# Redesigning a minibinder for a baseplate protein J-like domain-containing protein

The target is a baseplate protein J-like domain-containing protein from Sphingomonadales.

Target sequence: MRKEQAILTQLEGIPASYPAVEGVTGSALAVAWQRIEYHIAFRYTPRSVEWRVLSTGCEFIPPLAPVTGIEIQVGDDAPYSPETGPLGGYILPCGLVTITGSVGAGPAPAAVLEAVRRYAKYIESGSKLPVGVNRFSSGDADVSIRGDQVSPSMAMANSGAGDLLRPFRRVF

Starting binder: HHHSPSDPNYNRLDITIRRKGKPPAKKIVYVPKKELDLFPSEGQPVPVGPGEYGAFKLEGPDTAILITAKINEKNQIETTKRRITLDEFLKLN

This is the structural model for those sequences.
């Protein structure tokens, strides 16, 4: 079963700063926040977003949360605020729809802050860790990827951040 | 253009694809180290063009969803999804 309407593009602003985390400074803070937020599909710092969607007329559930402002526009018509649907999403007309808005609100839960701290500490030491392999399978196809650095998914697991984030992860 | 095995700013990814009724296919990809950390977490990042990288999720025995991300000229993270065959993926550089 498909979970998505056909999202053609997503534009996401880059926050100027991220919430402070004890013991983490500089570029490691931004990298860790970006990885954590991508992993859980939830944003704790405000930013702009735009989606272009080929809508079937079904309810649109945004791939990012929390939505703090949203308008939709079809062609040259005036933008408007969509109605919410029973699944907590937004009712879209059929066709090509442009959705503009904002996502991201704090404060981050303590477990998320700790996950950011653990991930940041892990990547600062990442050159000391063994190389991993990711494997994907579907039907009769099997794909394996071996890199000369620890993959993002292995870093999430090995740092312990992934375990802390499990209750917060949105599935898409 | 920056696809050199000696460039210290790039990570090498060795990709092996096995499909029933086909010989194993291999692809070597070089990914800028800085871009590995901007990637959506659903798969291993791979470069898909200049200043771009992607992840993919197998959808069937010969198809995948390729998710690409880049920082565009307006300093926004631009993400697209497209369906791709594994043969098309093997031809990407």
């Amino acid at each position: 079963m498909r979970k998505e309407q056909a999202i053609l593009t997503q534009l996401e602003g880059i926050p100027a700063s991220y919430p402070a985390v004890e013991g983490v400074t500089g570029s490691a803070l931004a990298v860790a926040w970006q990885r954590i937020e991508y992993h859980i599909a939830f944003r704790y710092t405000p930013r702009s977003v735009e989606w272009r969607v080929l809508s079937t007329g079904c309810e649109f559930i945004p791939p990012l949360a929390p939505v703090t402002g949203i308008e939709i526009q079809v062609g040259d018509d005036a933008p408007y605020s969509p109605e919410t649907g029973p699944l907590g999403g937004y009712i879209l007309p059929c066709g090509l729809v442009t959705i503009t808005g904002s996502v991201g609100a704090g404060p981050a839960p303590a477990a998320v802050l700790e996950a950011v701290r653990r991930y940041a500490k892990y990547i600062e030491s990442g050159s000391k860790l063994p190389v991993g392999v990711n494997r994907f399978s579907s039907g009769d196809a099997d794909v394996s990827i071996r890199g000369d650095q620890v993959s993002p998914s292995m870093a999430m697991a090995n740092s312990g951040a992934g375990d802390l984030l499990r209750p917060f992860r949105r599935v898409f | 253009h920056h696809h050199s095995p000696s460039d210290p700013n790039y990570n090498r990814l060795d990709i092996t694809i096995r499909r029933k009724g086909k010989p194993p296919a291999k692809k070597i990809v070089y990914v800028p180290k800085k871009e590995l950390d901007l990637f959506p977490s659903e798969g291993q990042p791979v470069p898909v063009g200049p200043g771009e990288y992607g992840a993919f999720k197998l959808e069937g025995p010969d198809t995948a969803i390729l998710i690409t991300a880049k920082i565009n000229e307006k300093n926004q993270i631009e993400t697209t999804k497209r369906r791709i065959t594994l043969d098309e993926f093997l031809k990407l550089n």

All structures and binding outcomes here are computed predictions, and none has been measured.

## K81I

Binder K81, on strand 6, forms a salt bridge with target E4. Does K81I strengthen or weaken the predicted complex?

It strengthens it, and this variant becomes the current lead. I81 packs against target I7 and pairs its backbone with L8, probably because isoleucine suits an extended strand.

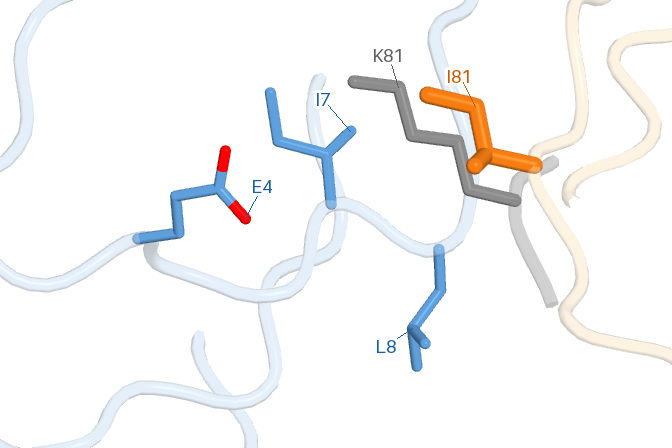
K81I beside target E4, I7 and L8, with the old side chain gray, the new one orange and target residues blue. Each close-up shows one of several predicted models, with close polar atoms joined by dashes; the text counts only contacts that most of the models share.

## I77L

On the same strand, I77 pairs with target E12 and rests against I14. Does I77L compromise predicted recognition?

Yes, so isoleucine stays. Leucine keeps the pairing but trades target I14 for Y38, suggesting that side-chain shape matters here.

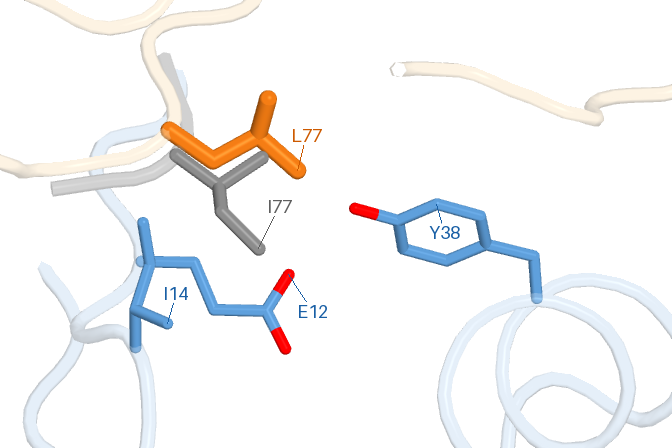
I77L with target E12, I14 and Y38.

## K33L/S41Y/E78Y

The binder's helix residue K33 touches target Q149, loop residue S41 hydrogen-bonds to target H39, and strand residue E78 meets target L11. Is this variant predicted to bind more strongly than the current lead, or more weakly?

Neither, and it is set aside. L33 still touches Q149, Y41 has no steady partner, and Y78 adds target T9. Gains and losses may cancel.

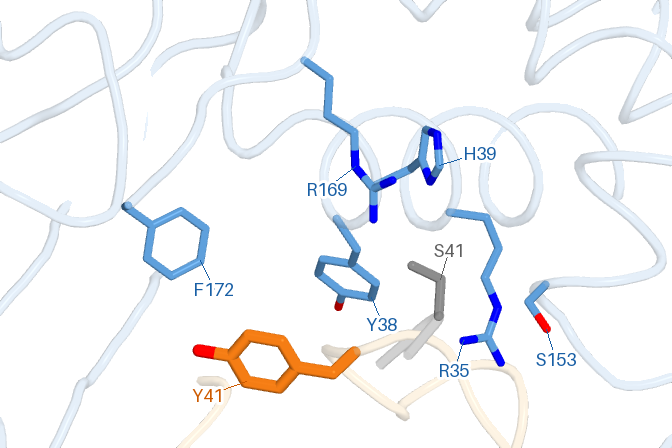
S41Y near target R35, Y38, H39 and S153.

## N11V/D14Y/Q44Y

On binder strand 1, N11 touches target Q149 and D14 pairs with target R146. Loop residue Q44 lies against target N134 and I145. Do these substitutions strengthen or weaken the modelled complex?

They strengthen it, and all are carried forward. V11 and Y14 keep the old contacts, while Y44 lies along target I145, G147, V150 and S151 and hydrogen-bonds to the backbones of G132 and Q149. Y44 plausibly contributes, though its effect is not isolated.

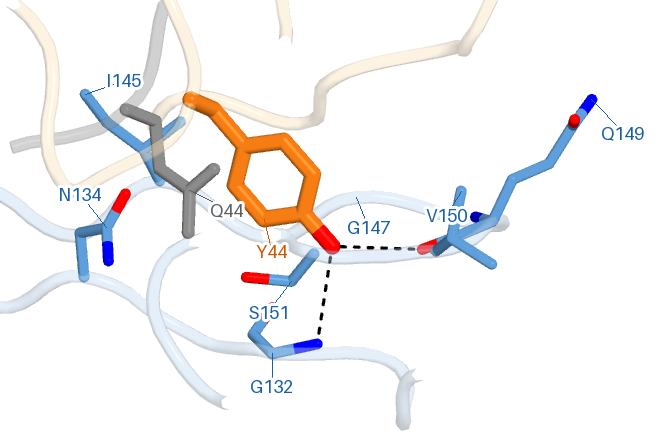
Q44Y among target G132, N134, I145 and Q149.

## L13I

Binder L13, on strand 1, packs against target I145. Is L13I expected to compromise recognition?

No, recognition is about the same, and leucine stays. I13 only grazes target I145, but remaining a similarly sized hydrophobe may suffice.

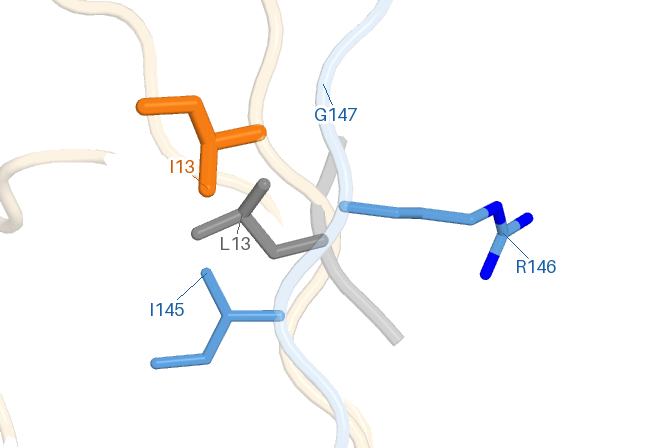
L13I beside target I145, R146 and G147.

## L58M

Binder L58, on strand 4, covers target F136, S137, S138, A141 and V143. Is L58M a stronger or weaker predicted binder?

Neither, so the current lead stands. Methionine covers the same patch, which apparently accepts either nonpolar chain.

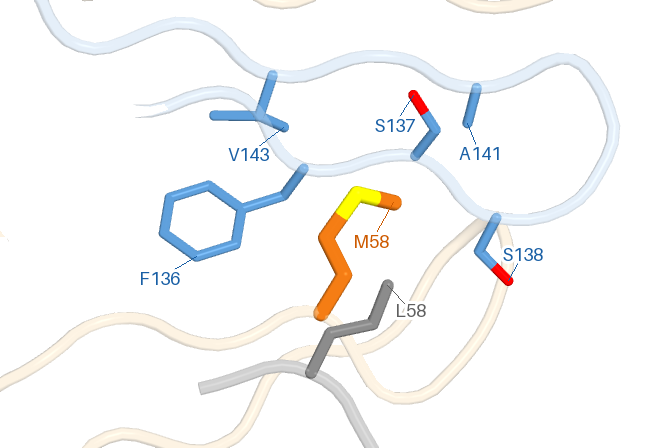
L58M against target F136, S137, S138, A141 and V143.

## I17Y

Binder I17, on strand 1, contacts target V143. Does I17Y strengthen or weaken the computed complex?

It weakens it and is dropped. Y17 still meets V143, but binder F56 loses target I145, and binder I81 loses target I7. The larger ring may shift how the binder sits.

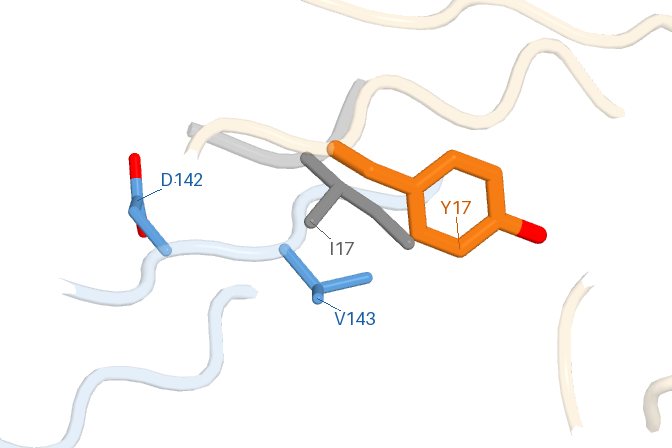
I17Y near target D142 and V143, with the old binder overlaid on the new pose.

## F39N

Binder loop residue F39 only brushes target Q34, R35 and Y38. Does F39N compromise predicted recognition?

No, recognition improves, making this the current lead. The backbone of N39 hydrogen-bonds to target R35, although binder I81 loses its I7 and L8 contacts. A small polar residue probably suits this loop better than a poorly packed ring.

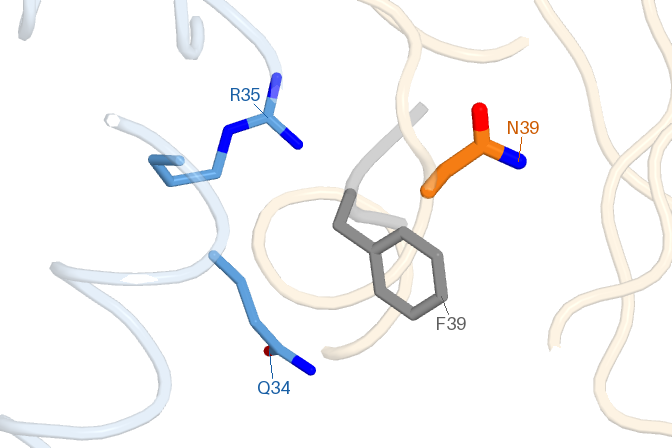
F39N beside target Q34 and R35.

## V11E

Binder V11, on strand 1, leans on target Q149. Should we expect V11E to bind more strongly or more weakly?

More weakly, so valine stays. E11 hydrogen-bonds to the backbones of target D148 and Q149, while binder R12 exchanges its backbone bonds to D148 for a salt bridge. The lost strand pairing likely outweighs the gains.

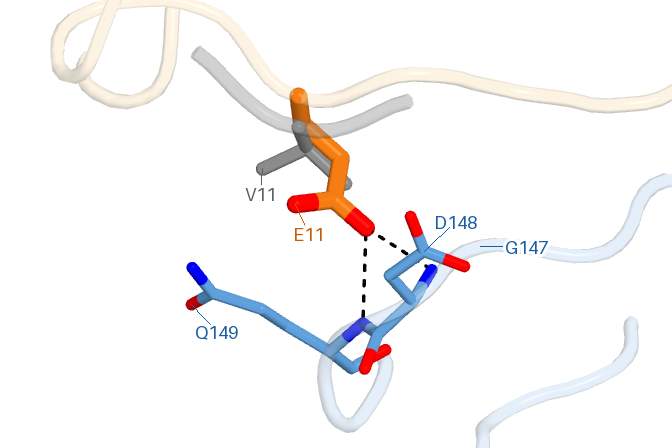
V11E with target G147, D148 and Q149.

## F56L

Binder F56, on strand 4, spans target F136, V143 and I145. Does F56L strengthen or weaken the predicted complex?

It does neither and is not kept. Leucine reaches only F136, so the ring's wider coverage seems dispensable.

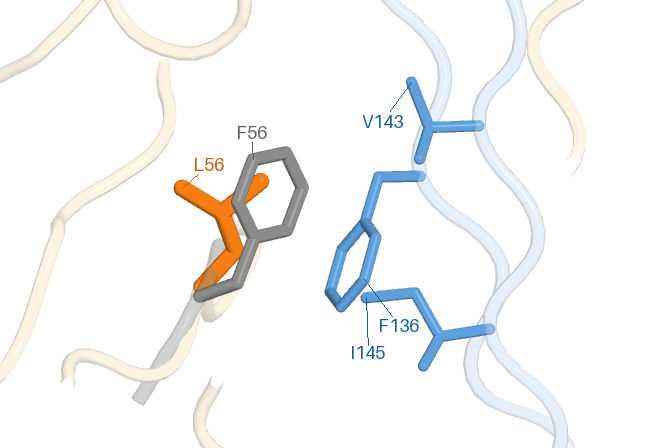
F56L facing target F136, V143 and I145.

## L13V/P40L/Y44F

Binder L13 contacts target I145. In the binder's loop, P40 touches target Y38, and Y44 hydrogen-bonds to target G132 and Q149. Do these substitutions compromise modelled recognition?

Yes, severely, and they are discarded. V13 hardly reaches the target, L40 keeps Y38, and F44 still packs but cannot make tyrosine's side-chain hydrogen bonds. Either loss could matter.

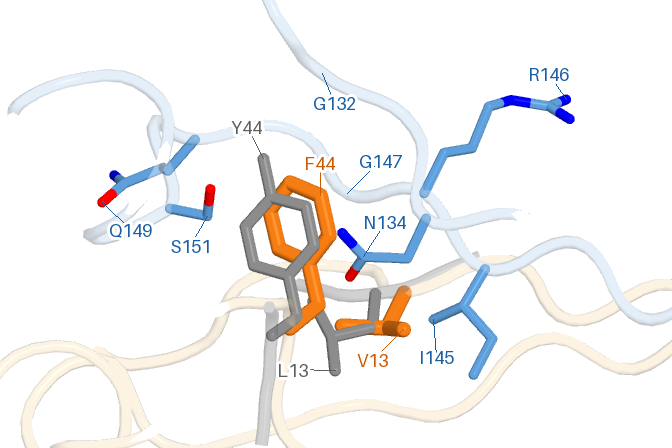
Y44F and L13V near target G132, I145 and Q149.

## Y44F/G60D/I81K

Binder Y44 bonds to the target backbone, G60 on strand 4 makes a backbone hydrogen bond to target S138, and I81 now only skims target I7 and L8. Is this variant a stronger or weaker predicted binder?

A far weaker one, so the current lead holds. F44 lacks the bonds to G132 and Q149, D60 loses the S138 bond, and K81 remains marginal. The missing hydroxyl is again suspect, but so is replacing glycine.

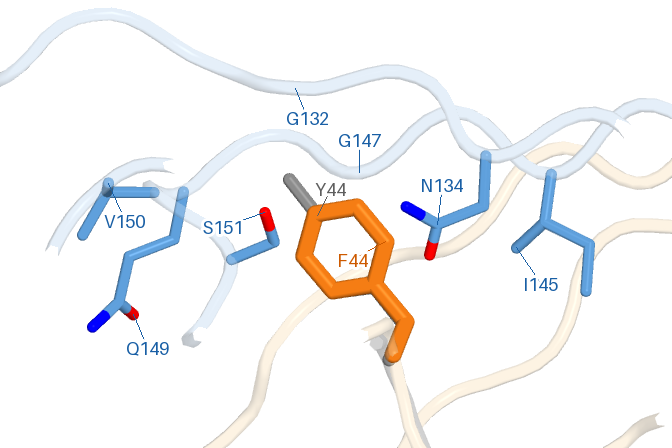
Y44F among target G132, N134, Q149 and V150.

## L13R

Binder L13 offers target I145 a nonpolar partner. Does L13R strengthen or weaken the modelled complex?

It weakens it greatly and is rejected. Arginine still touches I145, but binder R12 loses a hydrogen bond to target D148. Placing a charge against a nonpolar surface is probably costly.

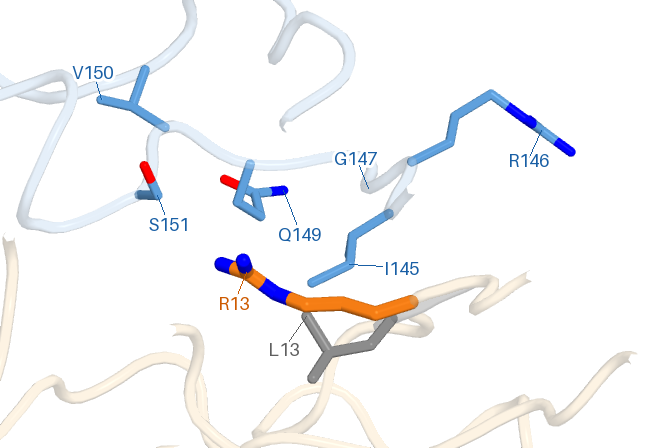
L13R near target I145, R146, G147 and Q149.

## D37P/S41L/Y44F

Binder helix residue D37 touches target V31, the S41 backbone bonds to target R35, and Y44 bonds to target G132 and Q149. Do these substitutions compromise predicted recognition?

Yes, badly, and none is kept. P37 and L41 make no steady contact, and binder E42 loses its pairing with target S153. F44 packs broadly without the hydroxyl's bonds. A disturbed loop may share the blame.

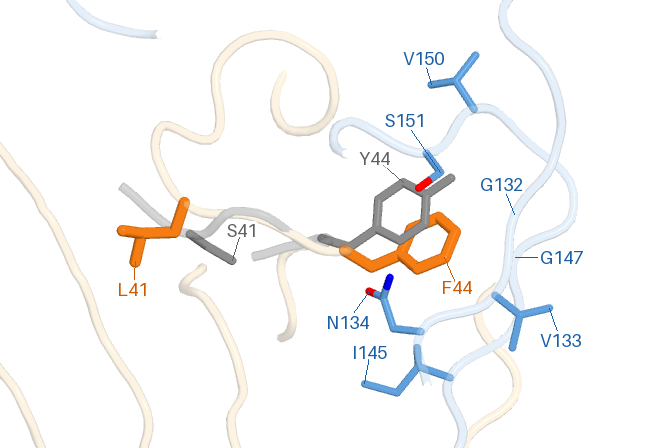
Y44F and S41L with target G132, V133, N134 and S151.

## T79I

Binder T79, on strand 6, pairs with the backbone of target Q10. Is T79I expected to bind more strongly or more weakly?

About equally, and threonine stays. Isoleucine adds packing against Q10, but the preserved backbone pairing is probably what counts.

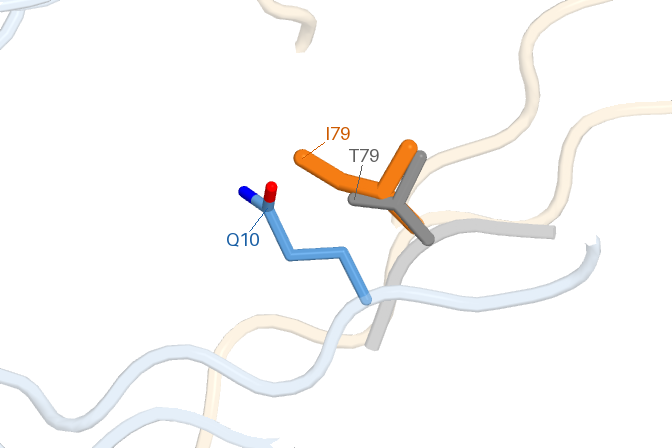
T79I beside target Q10.

## R19G/K57I/G60K

Binder R19, on strand 1, rests on target A141. On strand 4, K57 grazes target F136 and G60 bonds to target S138. Do these substitutions strengthen or weaken the computed complex?

They weaken it sharply and are dropped. G19 loses the packing, I57 remains peripheral, and K60 loses the S138 bond. Glycine may loosen strand 1, though the effects cannot be separated.

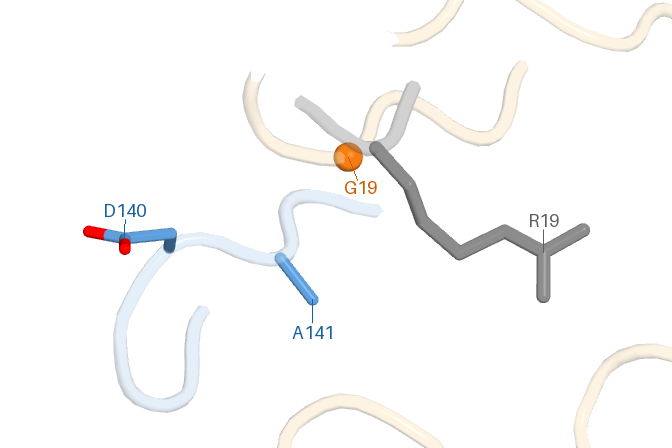
R19G beside target D140 and A141.

## L13D/R18K/Q76I

Binder L13 meets target I145, R18 on the same strand pairs with target D142, and Q76 on strand 6 touches target L11. Do these substitutions compromise predicted recognition?

Yes, greatly, leaving the current lead unchanged. K18 keeps its pairing and I76 adds target E12, but D13 leaves I145 and binder R12 loses its backbone bonds to target D148. Charge at position 13 is a likely cause, given L13R, though not isolated here.

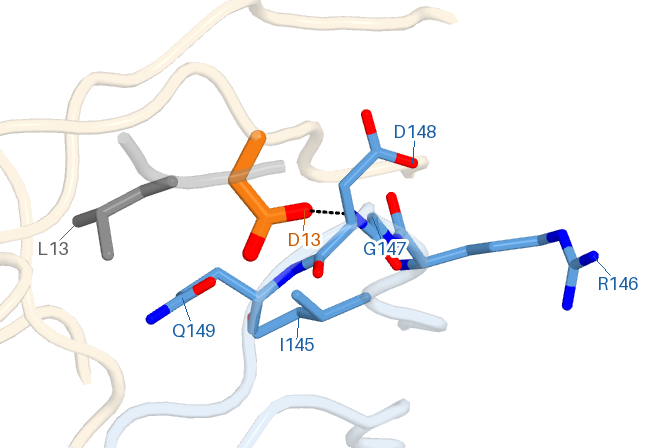
L13D near target I145, R146, G147, D148 and Q149.

## What does this target want from a binder?

The best design carries N11V/D14Y/F39N/Q44Y/K81I and is predicted to bind far better than the starting binder.

Final sequence: HHHSPSDPNYVRLYITIRRKGKPPAKKIVYVPKKELDLNPSEGYPVPVGPGEYGAFKLEGPDTAILITAKINEKNQIETTIRRITLDEFLKLN

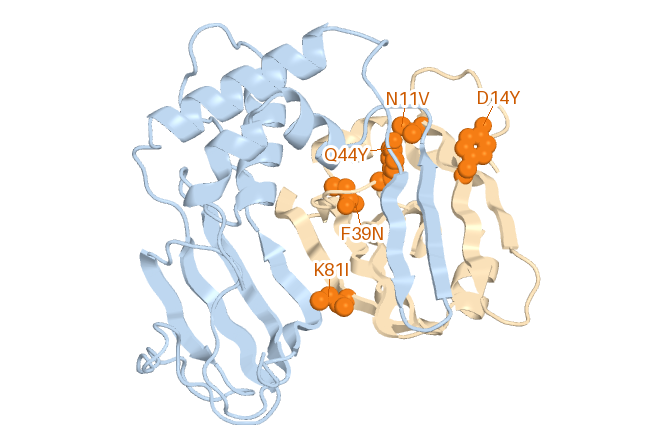
The final complex, with the target pale blue, the binder pale orange and the substituted side chains as orange spheres.

The predictions favor backbone pairing along two target segments: binder positions 12 to 20 with target D148 to D140, and binder I77 and T79 with target E12 and Q10. They favor nonpolar side chains at binder positions 13, 15, 17, 56 and 58, covering target F136, V143 and I145. L13I, F56L and L58M are tolerated, whereas isoleucine does better than tyrosine at 17 or leucine at 77. Isoleucine also improves on lysine at 81, although its contacts fade in the final design.

In the binder's loop, the predictions favor a small polar asparagine at 39 and probably tyrosine at 44, whose ring packs while its hydroxyl reaches the target backbone. Every variant containing Y44F fares far worse, as does every one replacing G60, though always alongside other substitutions. The predictions argue most directly against charge at binder position 13, and against glutamate at 11, where new hydrogen bonds appear to come at the expense of strand pairing.